Side-chain swaps in a nanobody against a DUF424 protein

The target is a DUF424 domain-containing protein from Euryarchaeota.

Target sequence: MYLKIHNIPGQGSILAACDAELMGKTLTSPLCDVEIDPSFYGDTRATEEELLAALADVCSANLMGKRVCDIAIKAGLLEIESCLLIEGVPHAQIYGV

Starting nanobody, numbered sequentially rather than by an antibody scheme: DVQLVESGGGLVQPGGSLRLSCAASGFKFKLYIMSWFRQAPGKEREFIGAINGYGNSTYYAVSEKGRFTISRDNSKNTLYLQMNSLRPEDTAVYYCAAAFRLDLTDDEGDYNYWGQGTLVTVSS

Predicted starting complex, target first:
């Protein structure tokens, strides 16, 4: 998977993480095409352990993909009902982590 | 500090045009989708349209019928709404909103940051 931490001065940090196989792909949603971009999700590979550590340390998270969403669900940080599907790919926003 | 500041509202005659601006600061503008909403007196806030972070994908509410155009200038951290063929029912407070995500959404609950709004009055 990929992950990147975005710092917002005075607002804390936002985690962006996606499944590795999604990087550079374009997914079609009902409203638009979505290009999975390294400037948003990062270009550095990460492990499940690194994802969980980052989730514990941020104010919010943007997750793209089944693996990253399942990790957050298993950790009790994300409800499965909160996921949106884009071409069958789960996407989730987590606030107040 | 995150700020979204709308400007360009005012009084306009029916059939006229108006361009709204939304100046953004305090975040990496190109990583956020941007949207326009409006709220007429006594009504719920309604979605007008959204534009992705790169500015190359847009989505509009069907009710606008091609009268409104959303654009953004990432070099100026500014979102725009061009409104043409204005009608009295377009009278509302217009809000810009930002969300940290790649995909567009028409759900106001998905937006992280909001401006305070600019009033547009279309006088019949």
């Amino acid at each position: 998977m990929y992950l990147k931490i975005h710092n917002i001065p005075g607002q804390g940090s936002i985690l962006a993480a996606c499944d590795a196989e999604l990087m550079g792909k374009t997914l079609t949603s009902p409203l638009c095409d979505v290009e999975i971009d390294p400037s948003f999700y990062g270009d550095t590979r990460a492990t499940e352990e690194e994802l969980l550590a980052a989730l514990a340390d941020v104010c919010s998270a943007n997750l793209m993909g089944k693996r990253v969403c399942d990790i957050a669900i298993k950790a009790g940080l994300l409800e499965i009902e909160s996921c949106l599907l884009i071409e069958g790919v789960p996407h989730a926003q987590i606030y107040g982590v | 500090d995150v700020q979204l500041v709308e400007s360009g509202g005012g009084l306009v005659q029916p059939g006229g045009s108006l361009r709204l601006s939304c100046a953004a600061s305090g975040f990496k503008f190109k990583l956020y989708i941007m949207s326009w909403f409006r709220q007429a007196p006594g009504k719920e806030r309604e979605f007008i349209g959204a534009i992705n972070g790169y500015g190359n994908s847009t989505y509009y509410a069907v009710s606008e019928k091609g009268r409104f155009t959303i654009s953004r200038d990432n070099s100026k951290n500014t979102l725009y709404l061009q409104m043409n063929s204005l009608r009295p029912e377009d009278t509302a407070v217009y809000y810009c909103a930002a969300a940290f995500r790649l995909d567009l959404t028409d759900d106001e609950g998905d937006y992280n940051y909001w401006g305070q709004g600019t009033l547009v009055t279309v006088s019949s």

Every structure and change in binding described here is a computed prediction, not a measurement.

Step 1. The swap L104I changes a CDR3 leucine that rests against target Leu31 and Cys32. The mutant shows enhanced predicted binding and becomes the working design. Ile104 keeps both partners while other contacts shift: binder Ser57 gains a hydrogen bond to the target's Asp33 backbone, and binder Phe100 leaves target Ala16 and Asn62. Isoleucine branches closer to the backbone, which may seat the loop differently.

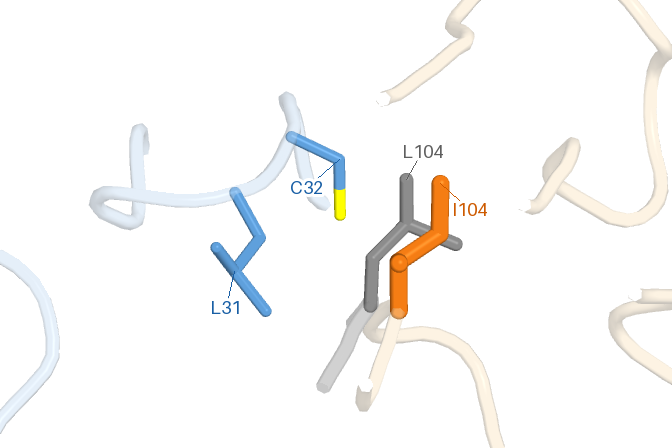
L104I beside target Leu31 and Cys32, with the old side chain gray, the new one orange and target residues blue. Only one of the repeated predictions is pictured each time, with dashes for its possible hydrogen bonds; some don't hold up in repeat predictions, and the text doesn't count them.

Step 2. L31N+Y54H replaces the binder's own Leu31, in CDR1 against target Ser39, and CDR2 Tyr54, which touches target Glu35 and hydrogen-bonds to Asp37. The variant is predicted to underperform the working design by far, and is dropped. No reliable bound structure emerges. Losing nonpolar surface at binder position 31 could contribute, but the swaps cannot be separated.

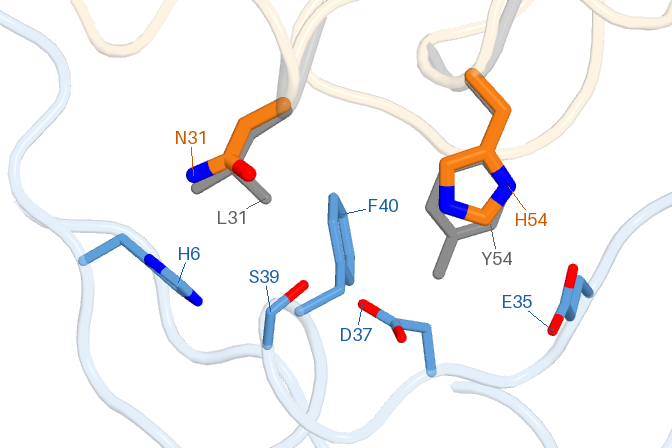
L31N+Y54H laid onto the earlier design's pose, near target Glu35, Asp37, Ser39 and Phe40.

Step 3. F100G+L102D alters two CDR3 residues. Phe100 lies against target His6, Ile8, Ile14 and Phe40, with a backbone hydrogen bond to Gln93, while Leu102 meets target Val34, Phe40 and Tyr41. In the model the pair appears highly detrimental to binding and is discarded. The binder cannot be placed with confidence. Removing a ring and adding a charge probably suits this largely hydrophobic surface poorly.

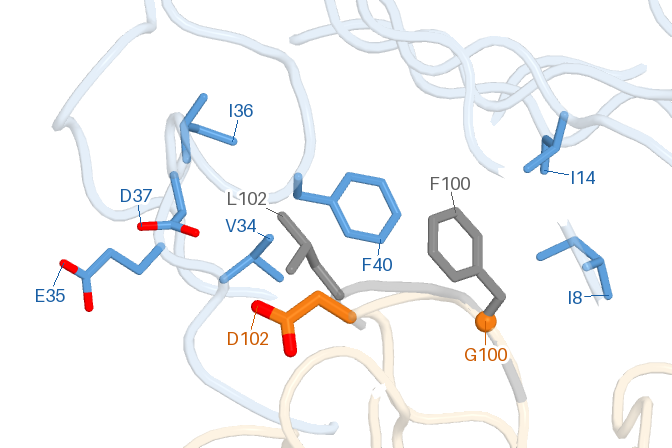
F100G+L102D laid onto the earlier design's pose, near target Ile8, Ile14, Val34 and Phe40.

Step 4. L31I+Y113G changes CDR1 Leu31, which touches target Ser39, and CDR3 Tyr113, which hydrogen-bonds to the target's Pro9 backbone. The model expects binding to fall sharply, so neither swap stays. The complex is too uncertain to read contacts from. Glycine removes the tyrosine side chain and may loosen the base of CDR3, though the isoleucine could also be responsible.

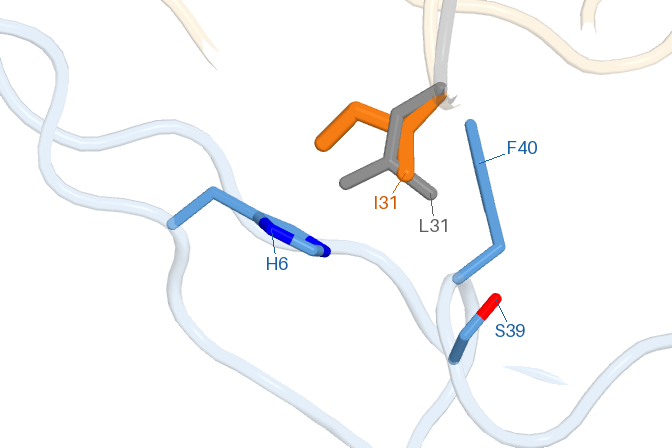
L31I with target His6, Ser39 and Phe40.

Step 5. Y54R+D106L replaces CDR2 Tyr54, in contact with target Glu35 and Asp37, and CDR3 Asp106, which only grazes target Leu31. Incorporating both is predicted to boost affinity, and they join Ile104 in the working design. Arg54 gives up the hydrogen bond to target Asp37 but forms a salt bridge with Glu35. Leu106 settles against target Leu31, and binder Asn112 gains contact with target Ile8. Charge pairing and hydrophobic packing are both plausible causes, and neither is isolated.

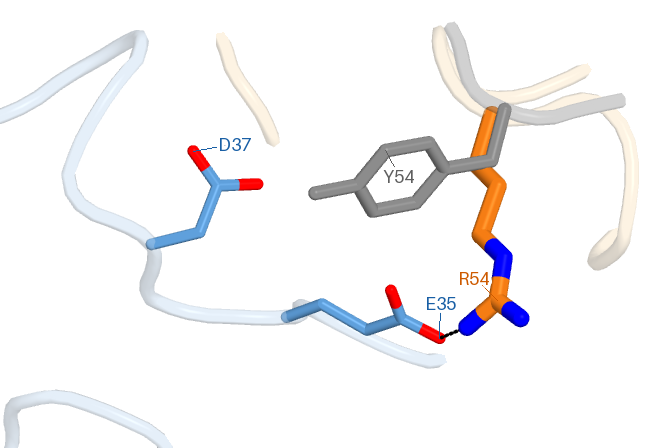
Y54R with target Glu35 and Asp37.

Step 6. Y59H puts a smaller, more polar ring where CDR2 Tyr59 leans on target Leu31. In the prediction this binder performs like the working design, which keeps its tyrosine. His59 reaches the same leucine, suggesting that either ring offers enough surface for this contact.

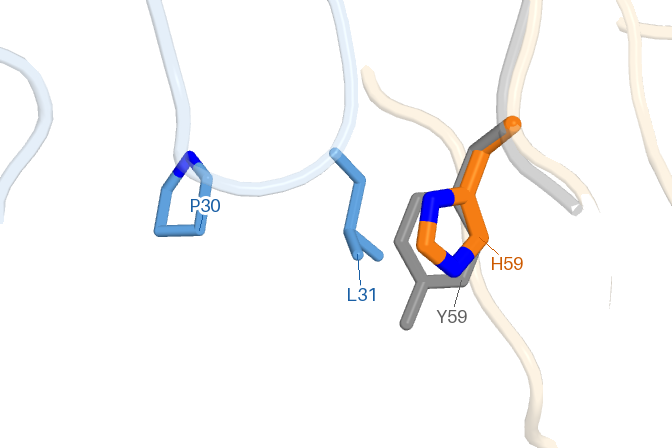
Y59H with target Pro30 and Leu31.

Step 7. G26V adds a branched side chain to CDR1 Gly26, which just brushes target Pro9. The swap appears detrimental to modelled binding and is left out. Val26 finds no stable partner. Some contacts form elsewhere, including a hydrogen bond from binder Lys28 to target His6, but binder Val2, Ser57 and Phe100 lose interactions with target Pro9, Asp33 and Ile8, respectively. Glycine may permit a loop shape that valine resists.

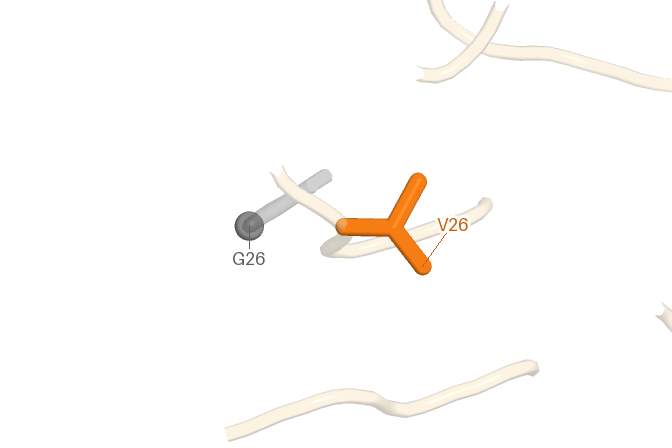
G26V, with no target residue close enough to be drawn.

Step 8. R54L+F100L places leucine at CDR2 Arg54, the salt-bridge partner of target Glu35, and at CDR3 Phe100, amid target His6, Ile8, Ile14 and Phe40. The predicted effect is to reduce binding greatly, and the working design stands. No dependable pose results. Leucine can supply neither arginine's charge nor phenylalanine's flat face, and either loss could matter.

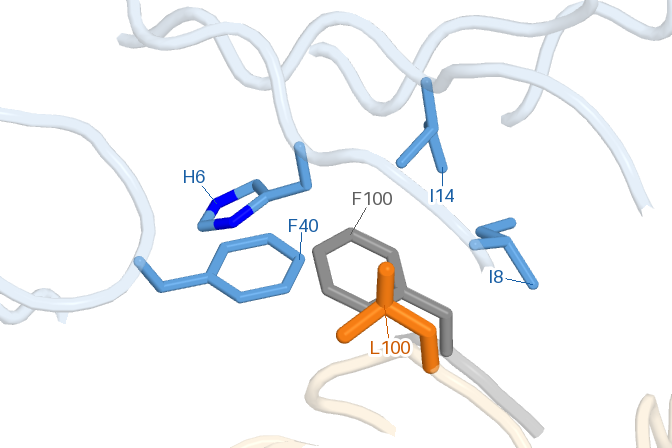
F100L with target His6, Ile8, Ile14 and Phe40.

Step 9. G26D+Y32T changes two CDR1 residues with only glancing contacts, Gly26 at target Pro9 and Tyr32 at target Asn7, Ile8 and Pro9. The mutant's predicted binding is greatly diminished, and it is set aside. Asp26 still skims target Pro9, while Thr32 has no lasting contact. Binder Val2 and Phe27 come off that proline, and the Phe100 backbone loses its bond to target Gln93. One or both original residues may help position their neighbors.

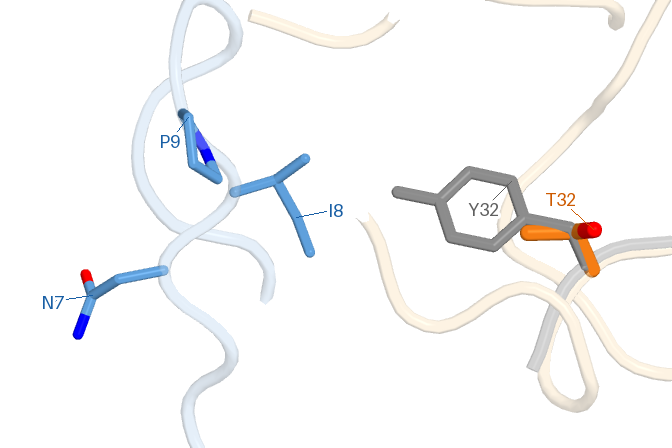
Y32T with target Asn7, Ile8 and Pro9.

Step 10. I104L restores the starting CDR3 leucine, now alongside Arg54 and Leu106, where Ile104 touches target Leu31 and Cys32. This binder is expected to underperform the working design, so isoleucine stays. Leu104 has the same partners, but binder Phe27, Asn56 and Asn112 lose interactions with target Pro9, Glu35 and Ile8, respectively. The result agrees with step 1, although the local contacts do not explain the preference.

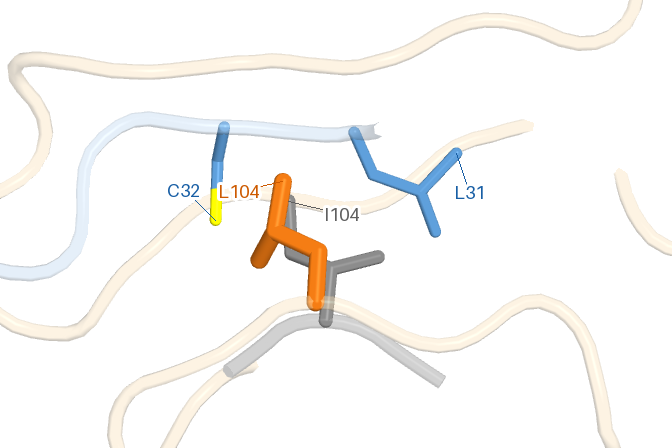
I104L with target Leu31 and Cys32.

Step 11. F100L+I104P changes CDR3 where Phe100 meets target His6, Ile8, Ile14 and Phe40, and where Ile104 meets target Leu31 and Cys32. The combination appears very damaging to computed binding and is not kept. Both new side chains retain those partners, yet the backbone bond from position 100 to target Gln93 disappears, as do the interactions of binder Phe27 and Asn56 with target Pro9 and Glu35. Leucine may fill the site less well, proline may distort the loop, or both.

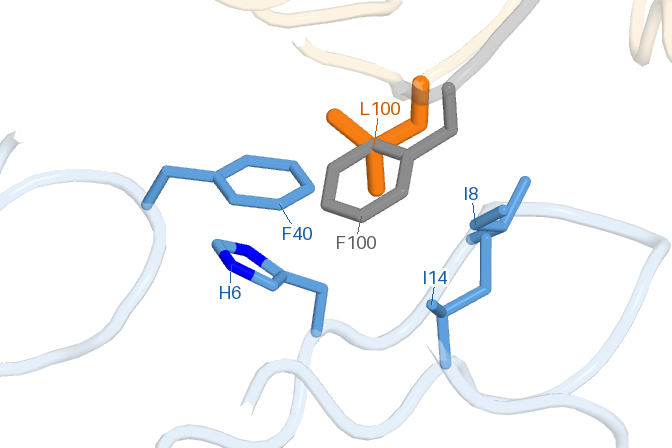
F100L among target His6, Ile8, Ile14 and Phe40.

Step 12. F100R alone exchanges the CDR3 ring lying on target His6, Ile8, Ile14 and Phe40 for a long, positively charged side chain. The model expects binding to fall steeply, and Phe100 is retained. There is no trustworthy bound structure, but this single swap ties the loss to position 100. Burying a charge among mostly nonpolar residues is probably costly.

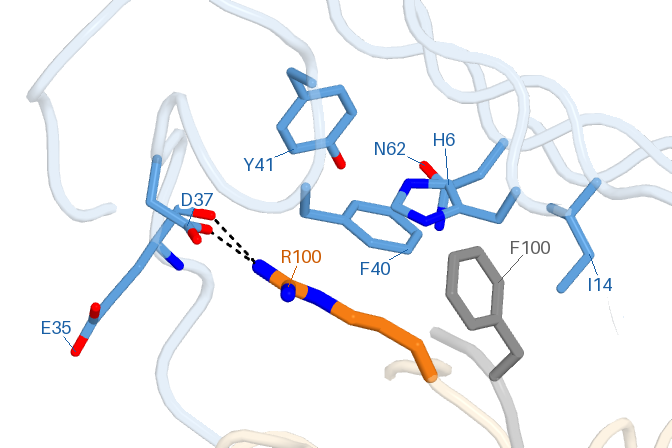
F100R with target His6, Ile14, Glu35, Asp37, Phe40 and Tyr41.

Step 13. L102F enlarges the CDR3 leucine that sits against target Val34, Phe40 and Tyr41. Incorporating it is predicted to reduce affinity greatly, so leucine remains. Phe102 keeps target Val34 and Phe40, leaves Tyr41 and reaches Asn62, Met64 and His91. Hydrogen bonds from binder Phe100 to target Gln93 and binder Asp103 to target His91 are lost. The ring seems too bulky to fit without displacing the loop, despite its wider reach.

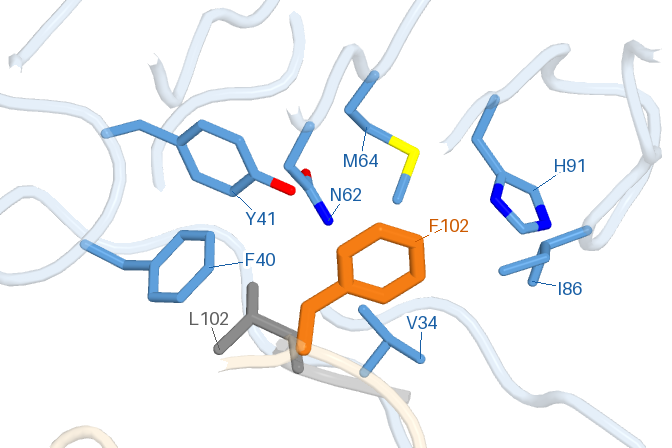
L102F with target Val34, Phe40, Tyr41, Asn62, Met64 and His91.

Step 14. D103E lengthens CDR3 Asp103, which hydrogen-bonds to target His91, while keeping its charge. The variant does essentially nothing to predicted binding, and the working design keeps aspartate. Glu103 instead touches and hydrogen-bonds to target Ser29, so one polar contact may simply compensate for another.

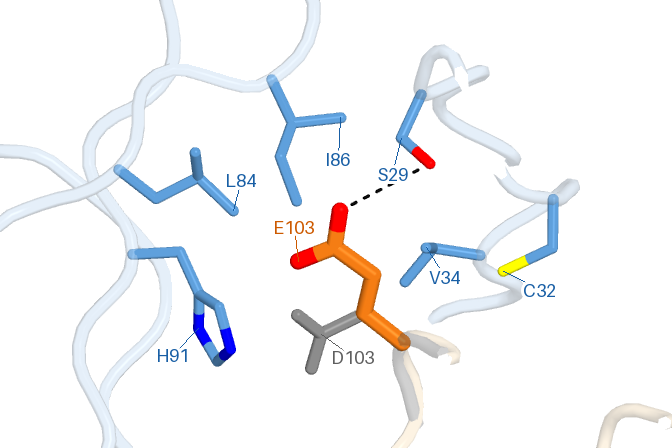
D103E with target Ser29, Cys32, Val34 and His91.

Step 15. R101F+L102N replaces adjacent CDR3 residues: Arg101 hydrogen-bonds to target Tyr95, and Leu102 contacts target Val34, Phe40 and Tyr41. Computed binding is severely diminished in the mutant, which is dropped. Phe101 rests on target Gln93, without the Tyr95 bond. Asn102 keeps leucine's neighbors and adds hydrogen bonds to target Tyr41 and Asn62, but binder Phe100 and Asp103 lose theirs to target Gln93 and His91. The new bonds may not repay the cost of stripping water from an amide, and losing arginine could also hurt.

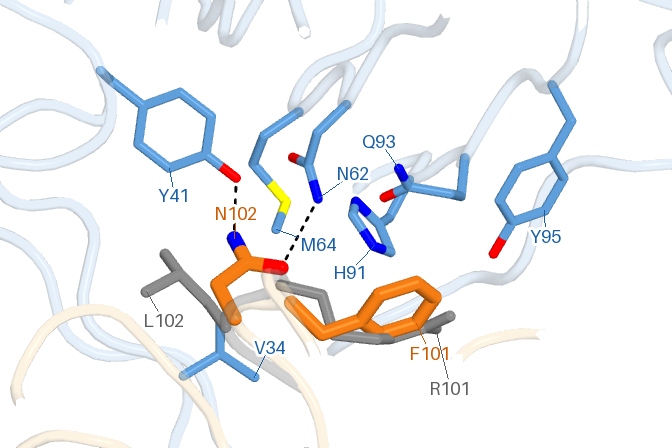
R101F+L102N with target Val34, Tyr41, Asn62, Gln93 and Tyr95.

Step 16. L102F+D110V changes CDR3 Leu102, against target Val34, Phe40 and Tyr41, together with CDR3 Asp110, which hydrogen-bonds to target Tyr95. The binder is predicted to fall far short of the working design and is not carried forward. Its placement is uncertain. Step 13 suggests that Phe102 is enough to cause a large loss, so the cost of Val110, whose side chain cannot hydrogen-bond, is unknown.

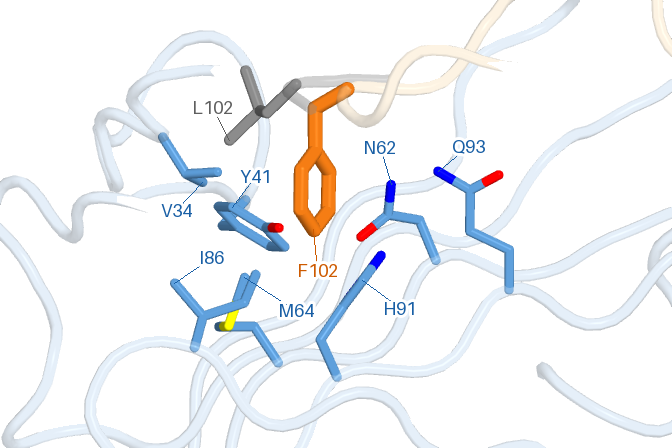
L102F with target Val34, Tyr41, Met64, His91 and Gln93.

Step 17. Y32W puts a larger aromatic at CDR1 Tyr32, which lightly touches target Asn7, Ile8 and Pro9. The swap appears strongly detrimental to predicted binding, and tyrosine stays. Trp32 presses against target Ile8 and binder Tyr113 gains target Gln11. However, binder Asn112 loses target Ile8, Phe27 loses target Pro9, and Phe100 loses its bond to target Gln93. The extra bulk may push neighboring residues out of place.

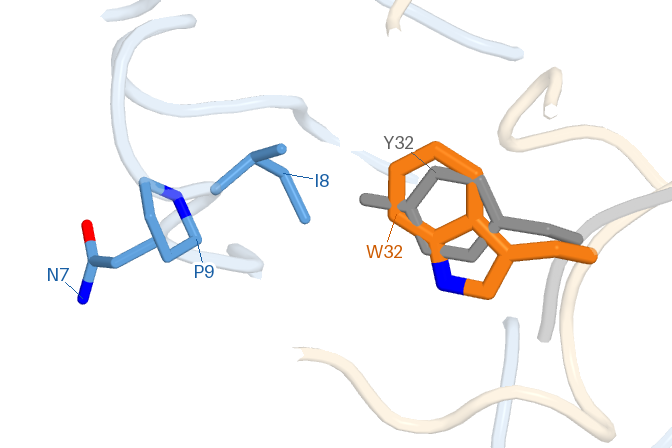
Y32W with target Asn7, Ile8 and Pro9.

Step 18. F27M substitutes a flexible chain for the CDR1 ring that lies on target Pro9. The model expects a large fall in binding, so Phe27 is kept. Met27 makes no consistent target contact. Binder Asn112 leaves target Ile8, and binder Lys28 comes near the like charge of target Lys4, although binder Arg101 gains target Gln93. Aromatic rings stack well on proline, which methionine probably cannot match here.

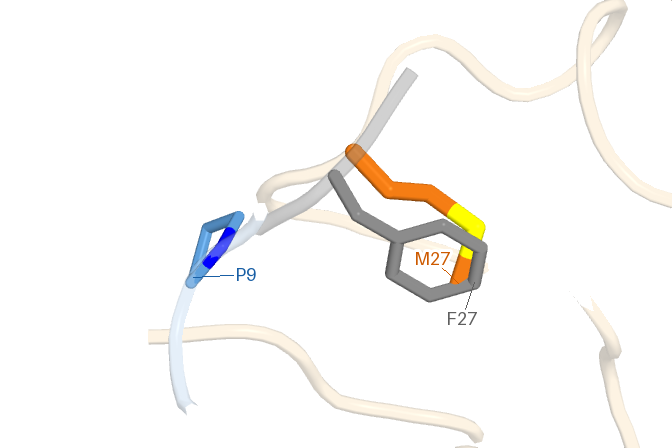
F27M with target Pro9.

Step 19. F100T+N112D alters both ends of CDR3. Phe100 contacts target His6, Ile8, Ile14, Phe40 and Gln93, while Asn112 touches target Ile8 and hydrogen-bonds to Gln11 through both backbone and side chain. The predicted effect is much weaker binding, and the working design is unchanged. No convincing complex emerges. Threonine is probably too small and polar to replace the ring, though the new charge at position 112 may share the blame.

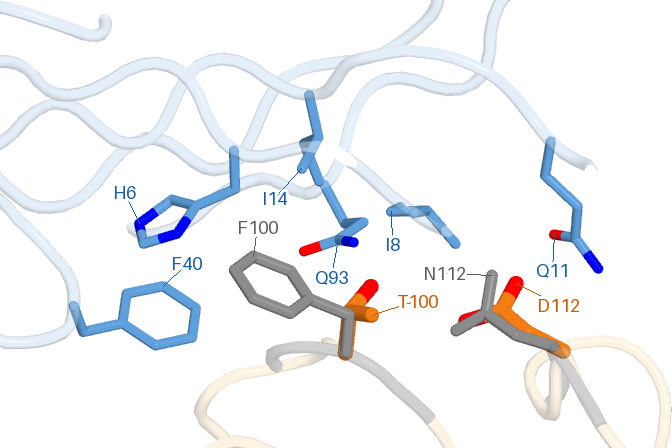
F100T+N112D laid onto the earlier design's pose, near target His6, Ile8, Gln11, Ile14, Phe40 and Gln93.

The best design overall is L104I+Y54R+D106L, reached at step 5. It is predicted to bind far better than the starting nanobody, with moderate confidence in the modelled interface.

Final sequence: DVQLVESGGGLVQPGGSLRLSCAASGFKFKLYIMSWFRQAPGKEREFIGAINGRGNSTYYAVSEKGRFTISRDNSKNTLYLQMNSLRPEDTAVYYCAAAFRLDITLDEGDYNYWGQGTLVTVSS

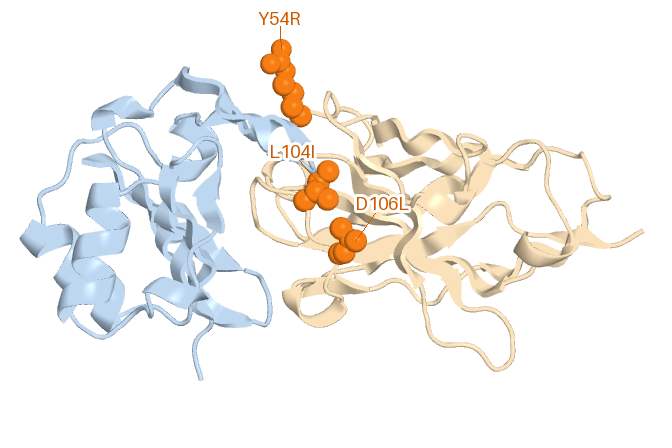
The whole final complex, with the target pale blue, the binder pale orange and the side chains of L104I+Y54R+D106L as orange spheres.

The predictions favor a closely fitted hydrophobic center in CDR3: phenylalanine at position 100 against target His6, Ile8, Ile14 and Phe40, and leucine at 102 against target Val34, Phe40 and Tyr41. At binder position 104, beside target Leu31 and Cys32, they prefer isoleucine to leucine. Arg54 and Leu106 are favored as a pair, offering a positive charge to target Glu35 and a nonpolar surface to target Leu31. Around target Pro9, they favor keeping the binder's aromatic Phe27, small Gly26 and Tyr32, even though the last two make little direct contact. There is some latitude at binder positions 59 and 103, which accept histidine and glutamate, respectively, without predicted gain.

The predictions argue against arginine at binder position 100, a flexible replacement for the ring at 27, and added bulk at 26, 32 or 102. Smaller residues at 100 and polar ones at 102 also fare poorly, though they appear only in paired swaps. Every variant seen to lose the bond from the Phe100 backbone to target Gln93 is predicted to bind far more weakly, so the modelling favors preserving that arrangement over adding contacts that disturb it.